Q: The target is a DNA-binding transcriptional regulator (XRE-family HTH domain) from Allisonella histaminiformans.

Target sequence: MNAKELIGEMVNERMAKGWTQYRLAKKSGISREAIAKIERGNRTPNLTTFIVLMGAMGIEIELKKESEKK

Starting nanobody, numbered sequentially: QVQLQESGGGLVQAGGSLRLSCAASGRTFSFLNVGWFRQAPGKEREFVATVKPLDGSIVYADFVKGRFTLSRDNAKNMVYLQMNSLKPEDTAVYYCGAAHSLRVQIDASEYDYWGQGTQVTVSS

Structure prediction before any mutation:
């Protein structure tokens, strides 16, 4: 999964919750303008911004190790 | 999810000091606003102090400014509230709370995680 796909998942979650960009901005403390640019692909969020946006929507990011054949 | 546990409460005489600790579990502590609120019997939960993630900017409620000091140790997943010059009106259950916000958050309704609270009692 790449960064573009992760942003797509973020957008899908916001829309599934029925939240406006404004509501996400209020909850996360990240400006609505920044959220709009991120969602359009005009701005790449740093890791902290992405984690906080997802956390504001109740989403915890987990690293999964691939299964080893050995 | 984040779990929070307060400690350090107790009985102290007016003018005394206590140091409250908030221990957090979970992987996202360093990305959270972490703050202290207090609740006296029959009253609503009241903002005391909070520290935002990243630059560590701190905001205190007007009534506690100068007497209390908030500090944050991300390596230990700890937030501390040093309370000096305690008064009987500081008597309350003190709660540690956390919110997913890059800005300072003083609104208790925007906090998603809470500890069970620690009692602070200040006798005259």
């Amino acid at each position: 999964m790449n960064a573009k796909e992760l942003i797509g998942e973020m957008v899908n979650e916001r829309m599934a919750k029925g939240w406006t960009q404004y509501r996400l901005a209020k909850k996360s403390g990240i400006s609505r303008e920044a959220i709009a640019k991120i969602e359009r692909g005009n701005r790449t969020p740093n890791l902290t911004t992405f984690i906080v946006l997802m956390g504001a929507m109740g989403i915890e990011i987990e690293l999964k190790k691939e299964s080893e054949k050995k | 999810q984040v779990q929070l546990q307060e400690s350090g409460g107790g009985l102290v005489q007016a003018g005394g000091s206590l140091r409250l600790s908030c221990a957090a579990s979970g992987r996202t502590f360093s990305f959270l606003n972490v703050g202290w609120f207090r609740q006296a019997p029959g009253k609503e939960r009241e903002f005391v102090a909070t520290v935002k993630p990243l630059d560590g900017s701190i905001v205190y409620a007007d009534f506690v400014k100068g007497r209390f000091t908030l500090s944050r140790d991300n390596a230990k997943n700890m937030v501390y509230l040093q309370m000096n010059s305690l008064k009987p009106e500081d008597t309350a259950v003190y709660y540690c709370g956390a919110a997913h916000s890059l800005r300072v958050q003083i609104d208790a309704s925007e906090y998603d995680y809470w500890g069970q609270g620690t009692q602070v009692t200040v006798s005259s």

A: All structures and binding effects here are computed predictions, with no experimental measurements behind them.

Q: What does D112E do in the nanobody's CDR3?

A: The mutant is predicted to bind more weakly than the starting design, which remains the baseline. Asp112 forms a salt bridge with the target's Lys27, whereas with Glu112 the complex cannot be placed reliably. The charge is the same, so the extra length may be the problem.

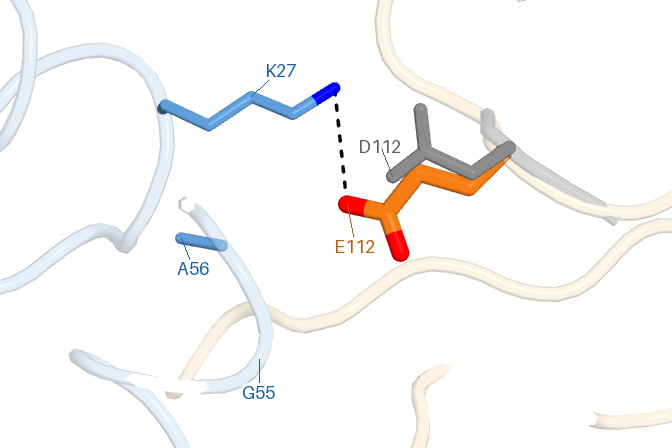
D112E near Lys27, Gly55 and Ala56, with the old side chain gray, the new one orange and target residues blue. Here and below, any dashes link polar atoms that lie close in one sampled model; a bond that most other predictions lack is treated as absent in the text.

Q: And V104P, also in CDR3?

A: It is predicted to bind more tightly and becomes the baseline. Neither valine nor proline keeps steady contact with the target, so contacts don't explain the gain. Proline restricts the backbone and may hold the loop in a useful shape.

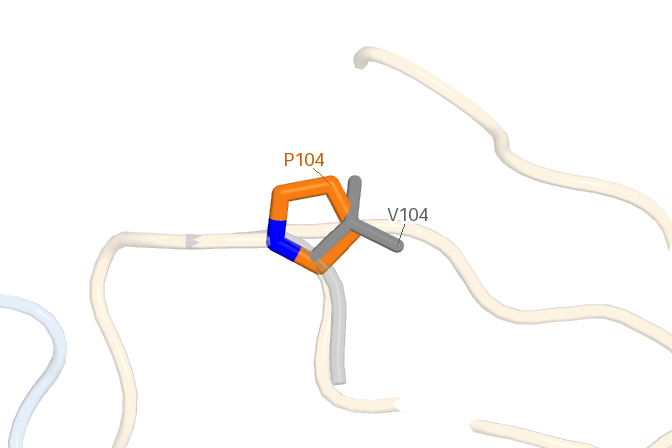
V104P, with no target residue close enough to draw.

Q: What about R27F/S101V, in CDR1 and CDR3?

A: This pair is predicted to bind far more weakly and is dropped. In the baseline, the binder's Arg27 has no steady target contact, while Ser101 grazes the target's Lys27, Ser28, Gly29 and Val52. The mutant has no dependable binding arrangement. Branched valine might crowd that spot, but the changes cannot be judged separately.

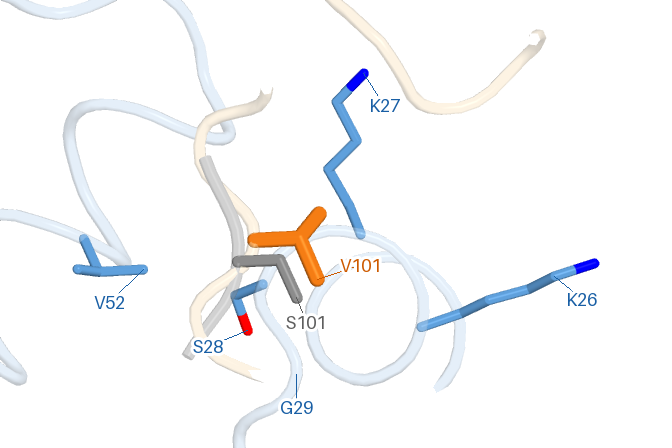
S101V laid onto the earlier design's pose, near target Lys26, Lys27, Ser28, Gly29 and Val52.

Q: How does A99V, in CDR3, fare?

A: The mutant is predicted to bind more tightly, and Val99 is kept. Alanine makes no lasting contact, but valine reaches the target's Lys27, whose long hydrocarbon stem can suit a nonpolar neighbor. The binder's Ser101 gains hydrogen bonds to the backbone of Lys27 and Ser28, and its Phe31 meets target Val52. These gains apparently outweigh the loss of His100's contact with target Ala56 and Glu110's salt bridge to Lys27.

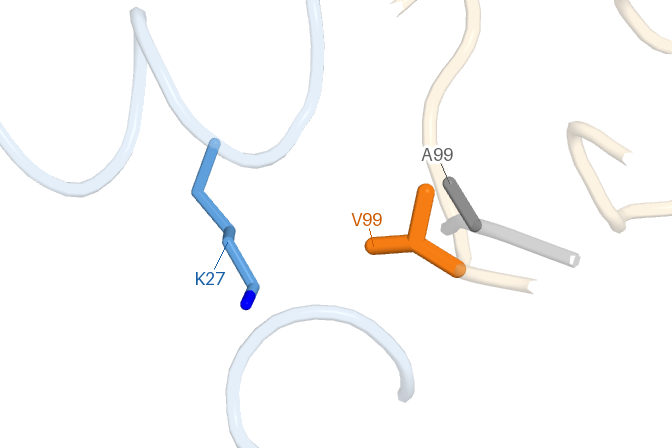
A99V beside the target's Lys27.

Q: What happens next door with H100Y?

A: It is predicted to bind more tightly, giving a new baseline. His100 rests against the target's Gly55 and hydrogen-bonds to its backbone. Tyr100 still covers Gly55, but also lies against target Glu60 and hydrogen-bonds to that residue instead. Glycine leaves room for a flat ring, and tyrosine's longer reach probably helps, even though the binder's Arg27 loses a salt bridge with target Glu62.

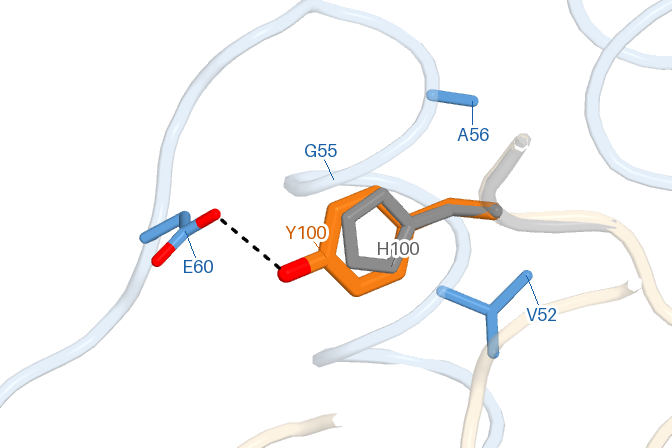
H100Y among target Val52, Gly55, Ala56 and Glu60.

Q: What does D112L do?

A: The mutant is predicted to bind far more weakly, so Asp112 stays. Leucine cannot reproduce the salt bridge with the target's Lys27, and the modelled complex becomes uncertain. Taken with the glutamate result, this suggests that both charge and short length matter.

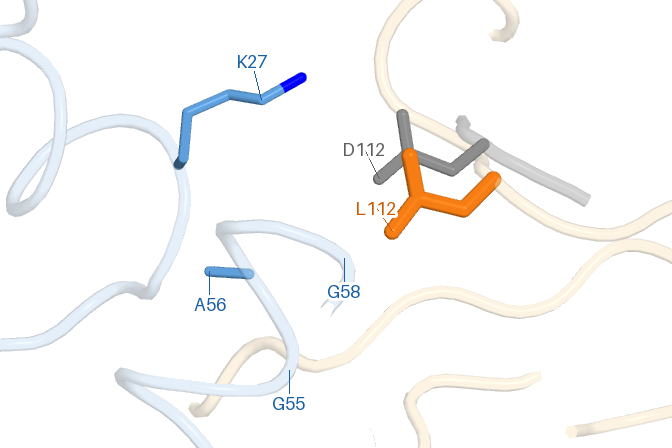
D112L near target Lys27, Gly55, Ala56 and Gly58.

Q: And S101N?

A: It is predicted to bind far more weakly and is set aside. Ser101 hydrogen-bonds to the target backbone at Lys27 and nestles against Ser28. Asn101 keeps these interactions and adds backbone bonds to Lys26 and Gly29, while the binder's Tyr100 and Arg103 gain contacts too. However, its Val99 leaves Lys27, and its Gln105 loses backbone bonds to Lys26 and Lys27. The larger side chain may gain its bonds by disturbing the surrounding loop.

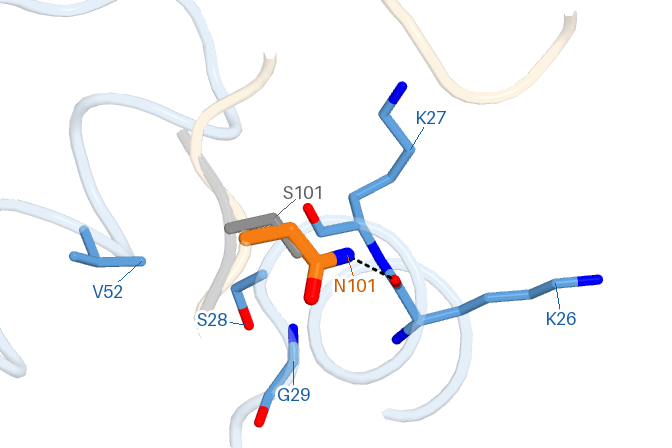
S101N near target Lys26, Lys27, Ser28, Gly29 and Val52.

Q: How about Y100I/R103Y, both in CDR3?

A: Together they give a mutant predicted to bind far more weakly, and neither is kept. Ile100 touches the target's Val52 and Gly55 but lacks tyrosine's link to Glu60. Tyr103 sits against target Gly29, as arginine does. The binder's Leu54 and Val99 also lose touch with target Thr48 and Lys27, respectively. Losing Glu60 plausibly contributes, though neither change is isolated.

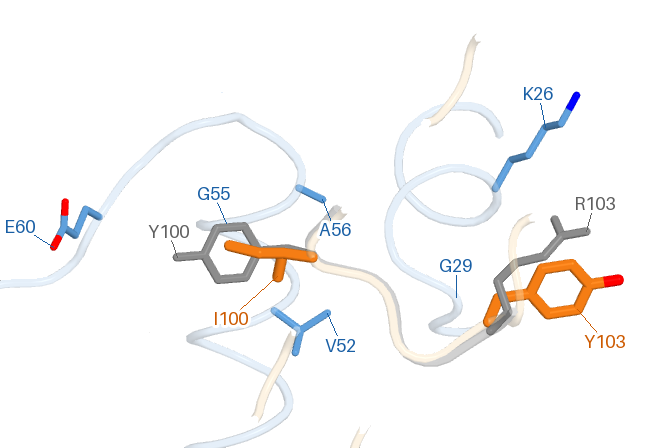
Y100I/R103Y with target Lys26, Gly29, Val52, Gly55, Ala56 and Glu60.

Q: What comes of Y100F/S101F?

A: This mutant is predicted to bind far more weakly, leaving the baseline unchanged. Phe100 covers the target's Gly55 but loses Glu60. Phe101 spreads over target Lys27, Ser28 and Gly29 without serine's hydrogen bond. The binder's Arg103 gains a backbone bond to Gly29, but its Phe31, Val99 and Gln105 all lose contacts. Both changes remove a bonding hydroxyl, and either could contribute.

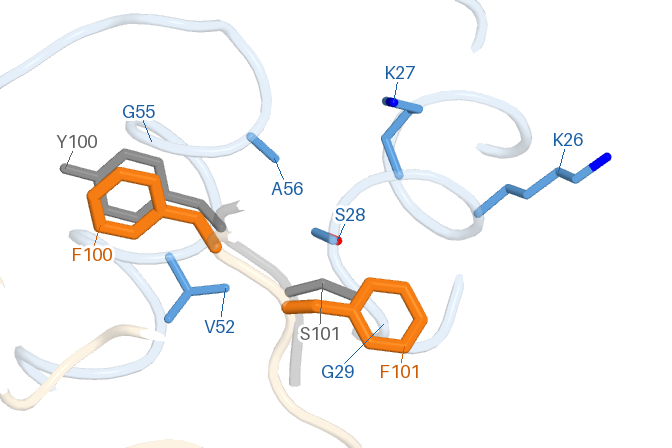
Y100F/S101F near target Lys26, Lys27, Ser28, Gly29, Val52, Gly55 and Ala56.

Q: And R103L?

A: It is predicted to bind more weakly, so arginine stays. Both side chains lie against the target's Gly29, and the contacts offer no clear explanation. A long side chain with a polar tip may suit this target loop better than leucine.

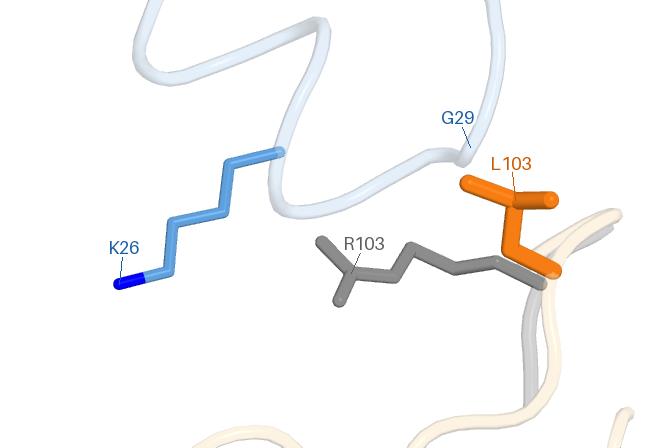
R103L beside target Lys26 and Gly29.

Q: What about K52A/Q105I, in CDR2 and CDR3?

A: The pair is predicted to bind more tightly, and both changes enter the baseline. The binder's position 52 has no steady target contact before or after. Gln105 hydrogen-bonds to the backbone of target Lys26 and Lys27, whereas Ile105 only brushes them, and the binder's Glu110 loses its backbone bond to Lys27. These losses don't account for an improvement, and neither change can take the credit alone.

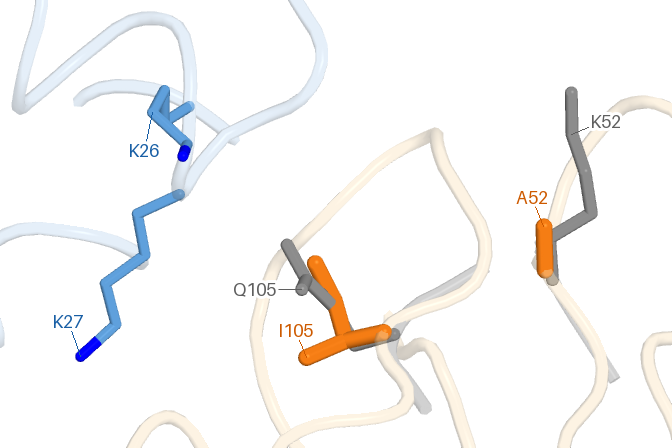
K52A/Q105I with the target's Lys26 and Lys27.

Q: How does S101Y compare?

A: It is predicted to bind far more weakly and is not carried forward. In this baseline, Ser101 hydrogen-bonds to the backbone of both target Lys27 and Ser28. With tyrosine, no convincing complex emerges. It still has a hydroxyl, but at the end of a ring that is probably too bulky here.

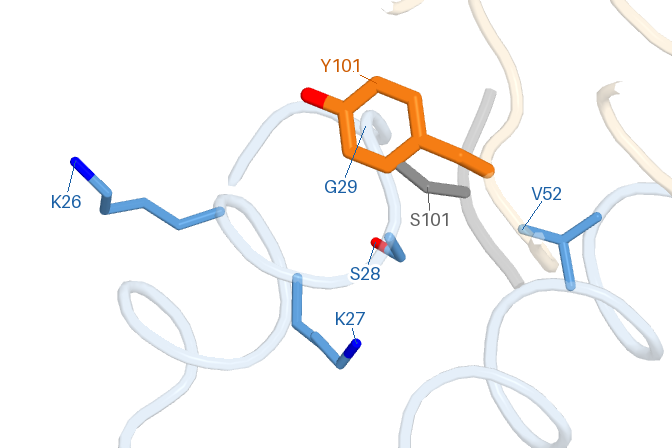
S101Y near target Lys26, Lys27, Ser28, Gly29 and Val52.

Q: What does the reversion Y100H do?

A: The mutant is predicted to bind more weakly, so Tyr100 remains. Histidine recovers its backbone bond to the target's Gly55 but gives up Glu60, and the binder's Tyr113 loses its own hydrogen bond to Glu60. This agrees with the earlier swap in the opposite direction.

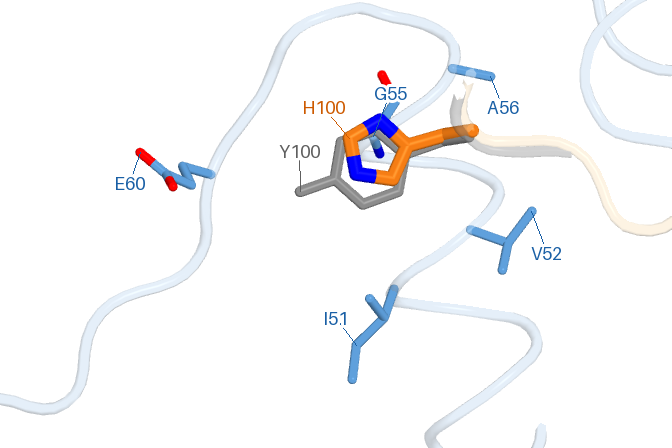
Y100H among target Ile51, Val52, Gly55, Ala56 and Glu60.

Q: And Y100L/S101A?

A: That combination is predicted to bind far more weakly and is discarded. The new side chains cannot make Tyr100's hydrogen bond to target Glu60 or use a hydroxyl against the target backbone, as Ser101 can. How the mutant would sit is unclear, as is each change's share of the loss.

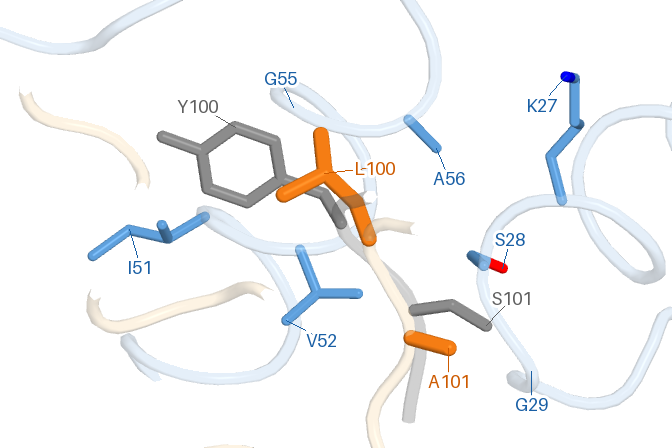
Y100L/S101A near target Lys27, Ser28, Gly29, Ile51, Val52, Gly55 and Ala56.

Q: What about Y100L alone?

A: It too is predicted to bind far more weakly, and the baseline stands. Leucine touches the target's Gly55, but Glu60 loses its bonds to both position 100 and the binder's Tyr113. The binder's Glu110 regains its backbone bond to target Lys27, apparently without compensating. Since leucine alone causes a large loss, the preceding pair says little about Ala101.

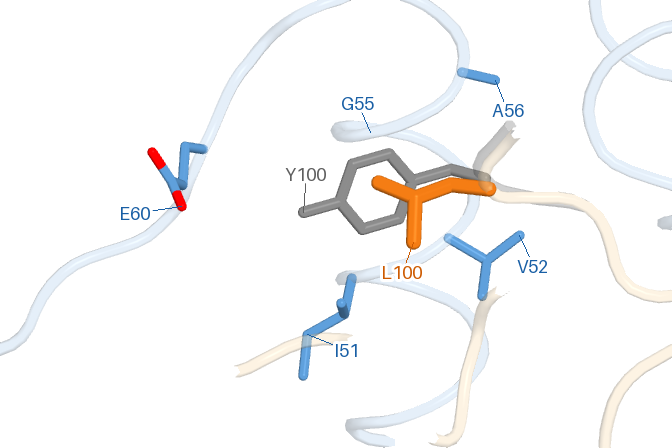
Y100L among target Ile51, Val52, Gly55, Ala56 and Glu60.

Q: How does V34I, in CDR1, fare?

A: It is predicted to bind about as tightly as the baseline, which keeps Val34. Neither residue steadily touches the target, so the added carbon seems to matter little.

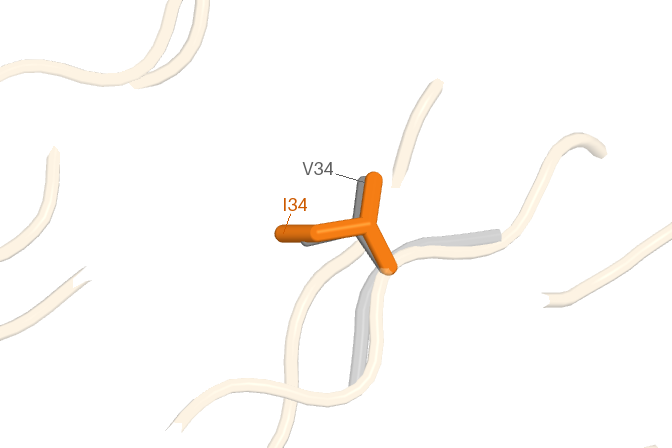
V34I, with no target residue near enough to show.

Q: What happens with Y100R?

A: The mutant is predicted to bind far more weakly and is passed over. Arginine could in principle pair with the target's Glu60, yet no trustworthy arrangement replaces tyrosine's contacts with Gly55 and Glu60. An opposite charge on a flexible chain seems a poor substitute for the ring.

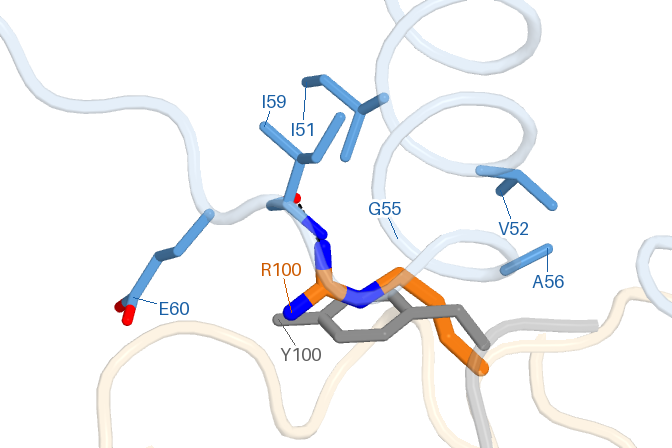
Y100R near target Ile51, Val52, Gly55, Ala56, Ile59 and Glu60.

Q: And S101L?

A: It is predicted to bind far more weakly, so serine stays. Leucine's side chain cannot hydrogen-bond to the target backbone at Lys27 and Ser28, and the nanobody's placement becomes doubtful. With polar asparagine and tyrosine also disfavored, limited space is the likeliest common cause.

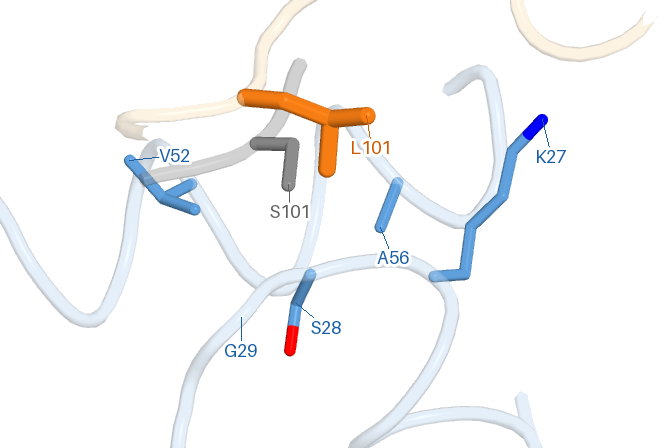
S101L near target Lys27, Ser28, Gly29, Val52 and Ala56.

Q: What does A52S/Y100F do?

A: This mutant is predicted to bind more weakly and is not adopted. The binder's position 52 still makes no steady contact. Phe100 stays against the target's Gly55 but loses tyrosine's contact and hydrogen bond with Glu60. The missing hydroxyl is a plausible cause, although Ser52 may contribute. The drop is smaller than with Leu100, hinting that the ring has value of its own.

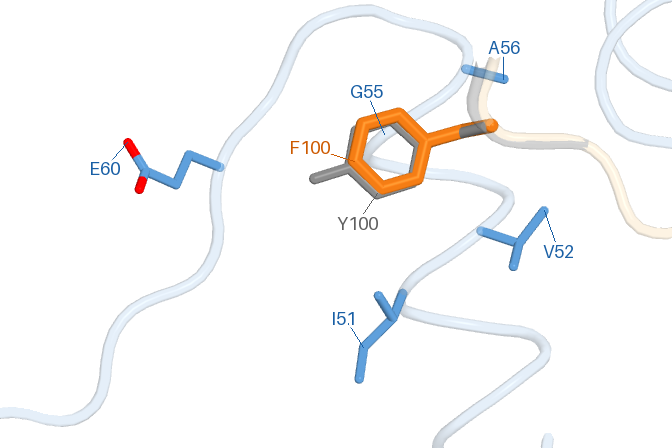
Y100F among target Ile51, Val52, Gly55, Ala56 and Glu60.

Q: Which design comes out best overall?

A: The one carrying K52A/A99V/H100Y/V104P/Q105I. It is predicted to bind far more tightly than the starting nanobody, and its interface is modelled with confidence.

Final sequence: QVQLQESGGGLVQAGGSLRLSCAASGRTFSFLNVGWFRQAPGKEREFVATVAPLDGSIVYADFVKGRFTLSRDNAKNMVYLQMNSLKPEDTAVYYCGAVYSLRPIIDASEYDYWGQGTQVTVSS

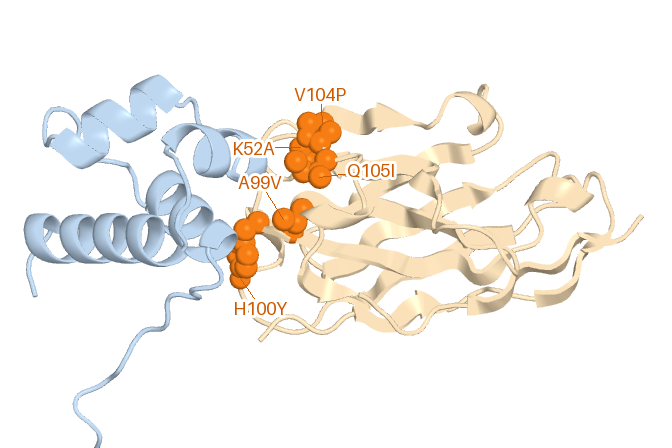
The whole final complex, target pale blue and binder pale orange, with side chains that differ from the start as orange spheres.

Q: What does this target want from a binder?

A: The predictions favor a CDR3 that fits closely along the target's Lys26 to Ile30 and reaches across to Gly55 and Glu60. At binder position 100 they favor tyrosine, whose ring covers Gly55 and which bonds to Glu60, as Tyr113 also does. At 101 they favor small, polar serine against the backbone of Lys27 and Ser28. Target Lys27 also takes a compact nonpolar neighbor, Val99, and a short acidic partner, Asp112. Arginine is preferred to leucine at 103, where it lies against Gly29 and bonds to the backbone of Lys26. Pro104 and the Ala52/Ile105 pair are favored for reasons the contacts leave open.

Other contacts come from binder residues that are never varied, so their preferences are untested. Phe31 meets the target's helical Thr48, Ile51 and Val52. Leu102 bonds backbone to backbone with Ser28 and touches Ile30 and Val52, and Glu110 forms a salt bridge with Arg23.

The predictions argue against enlarging Ser101, replacing Tyr100 with an aliphatic or charged residue, and lengthening or neutralizing Asp112. They also caution against chasing hydrogen bonds alone, since Asn101 adds some yet is predicted to bind far more weakly.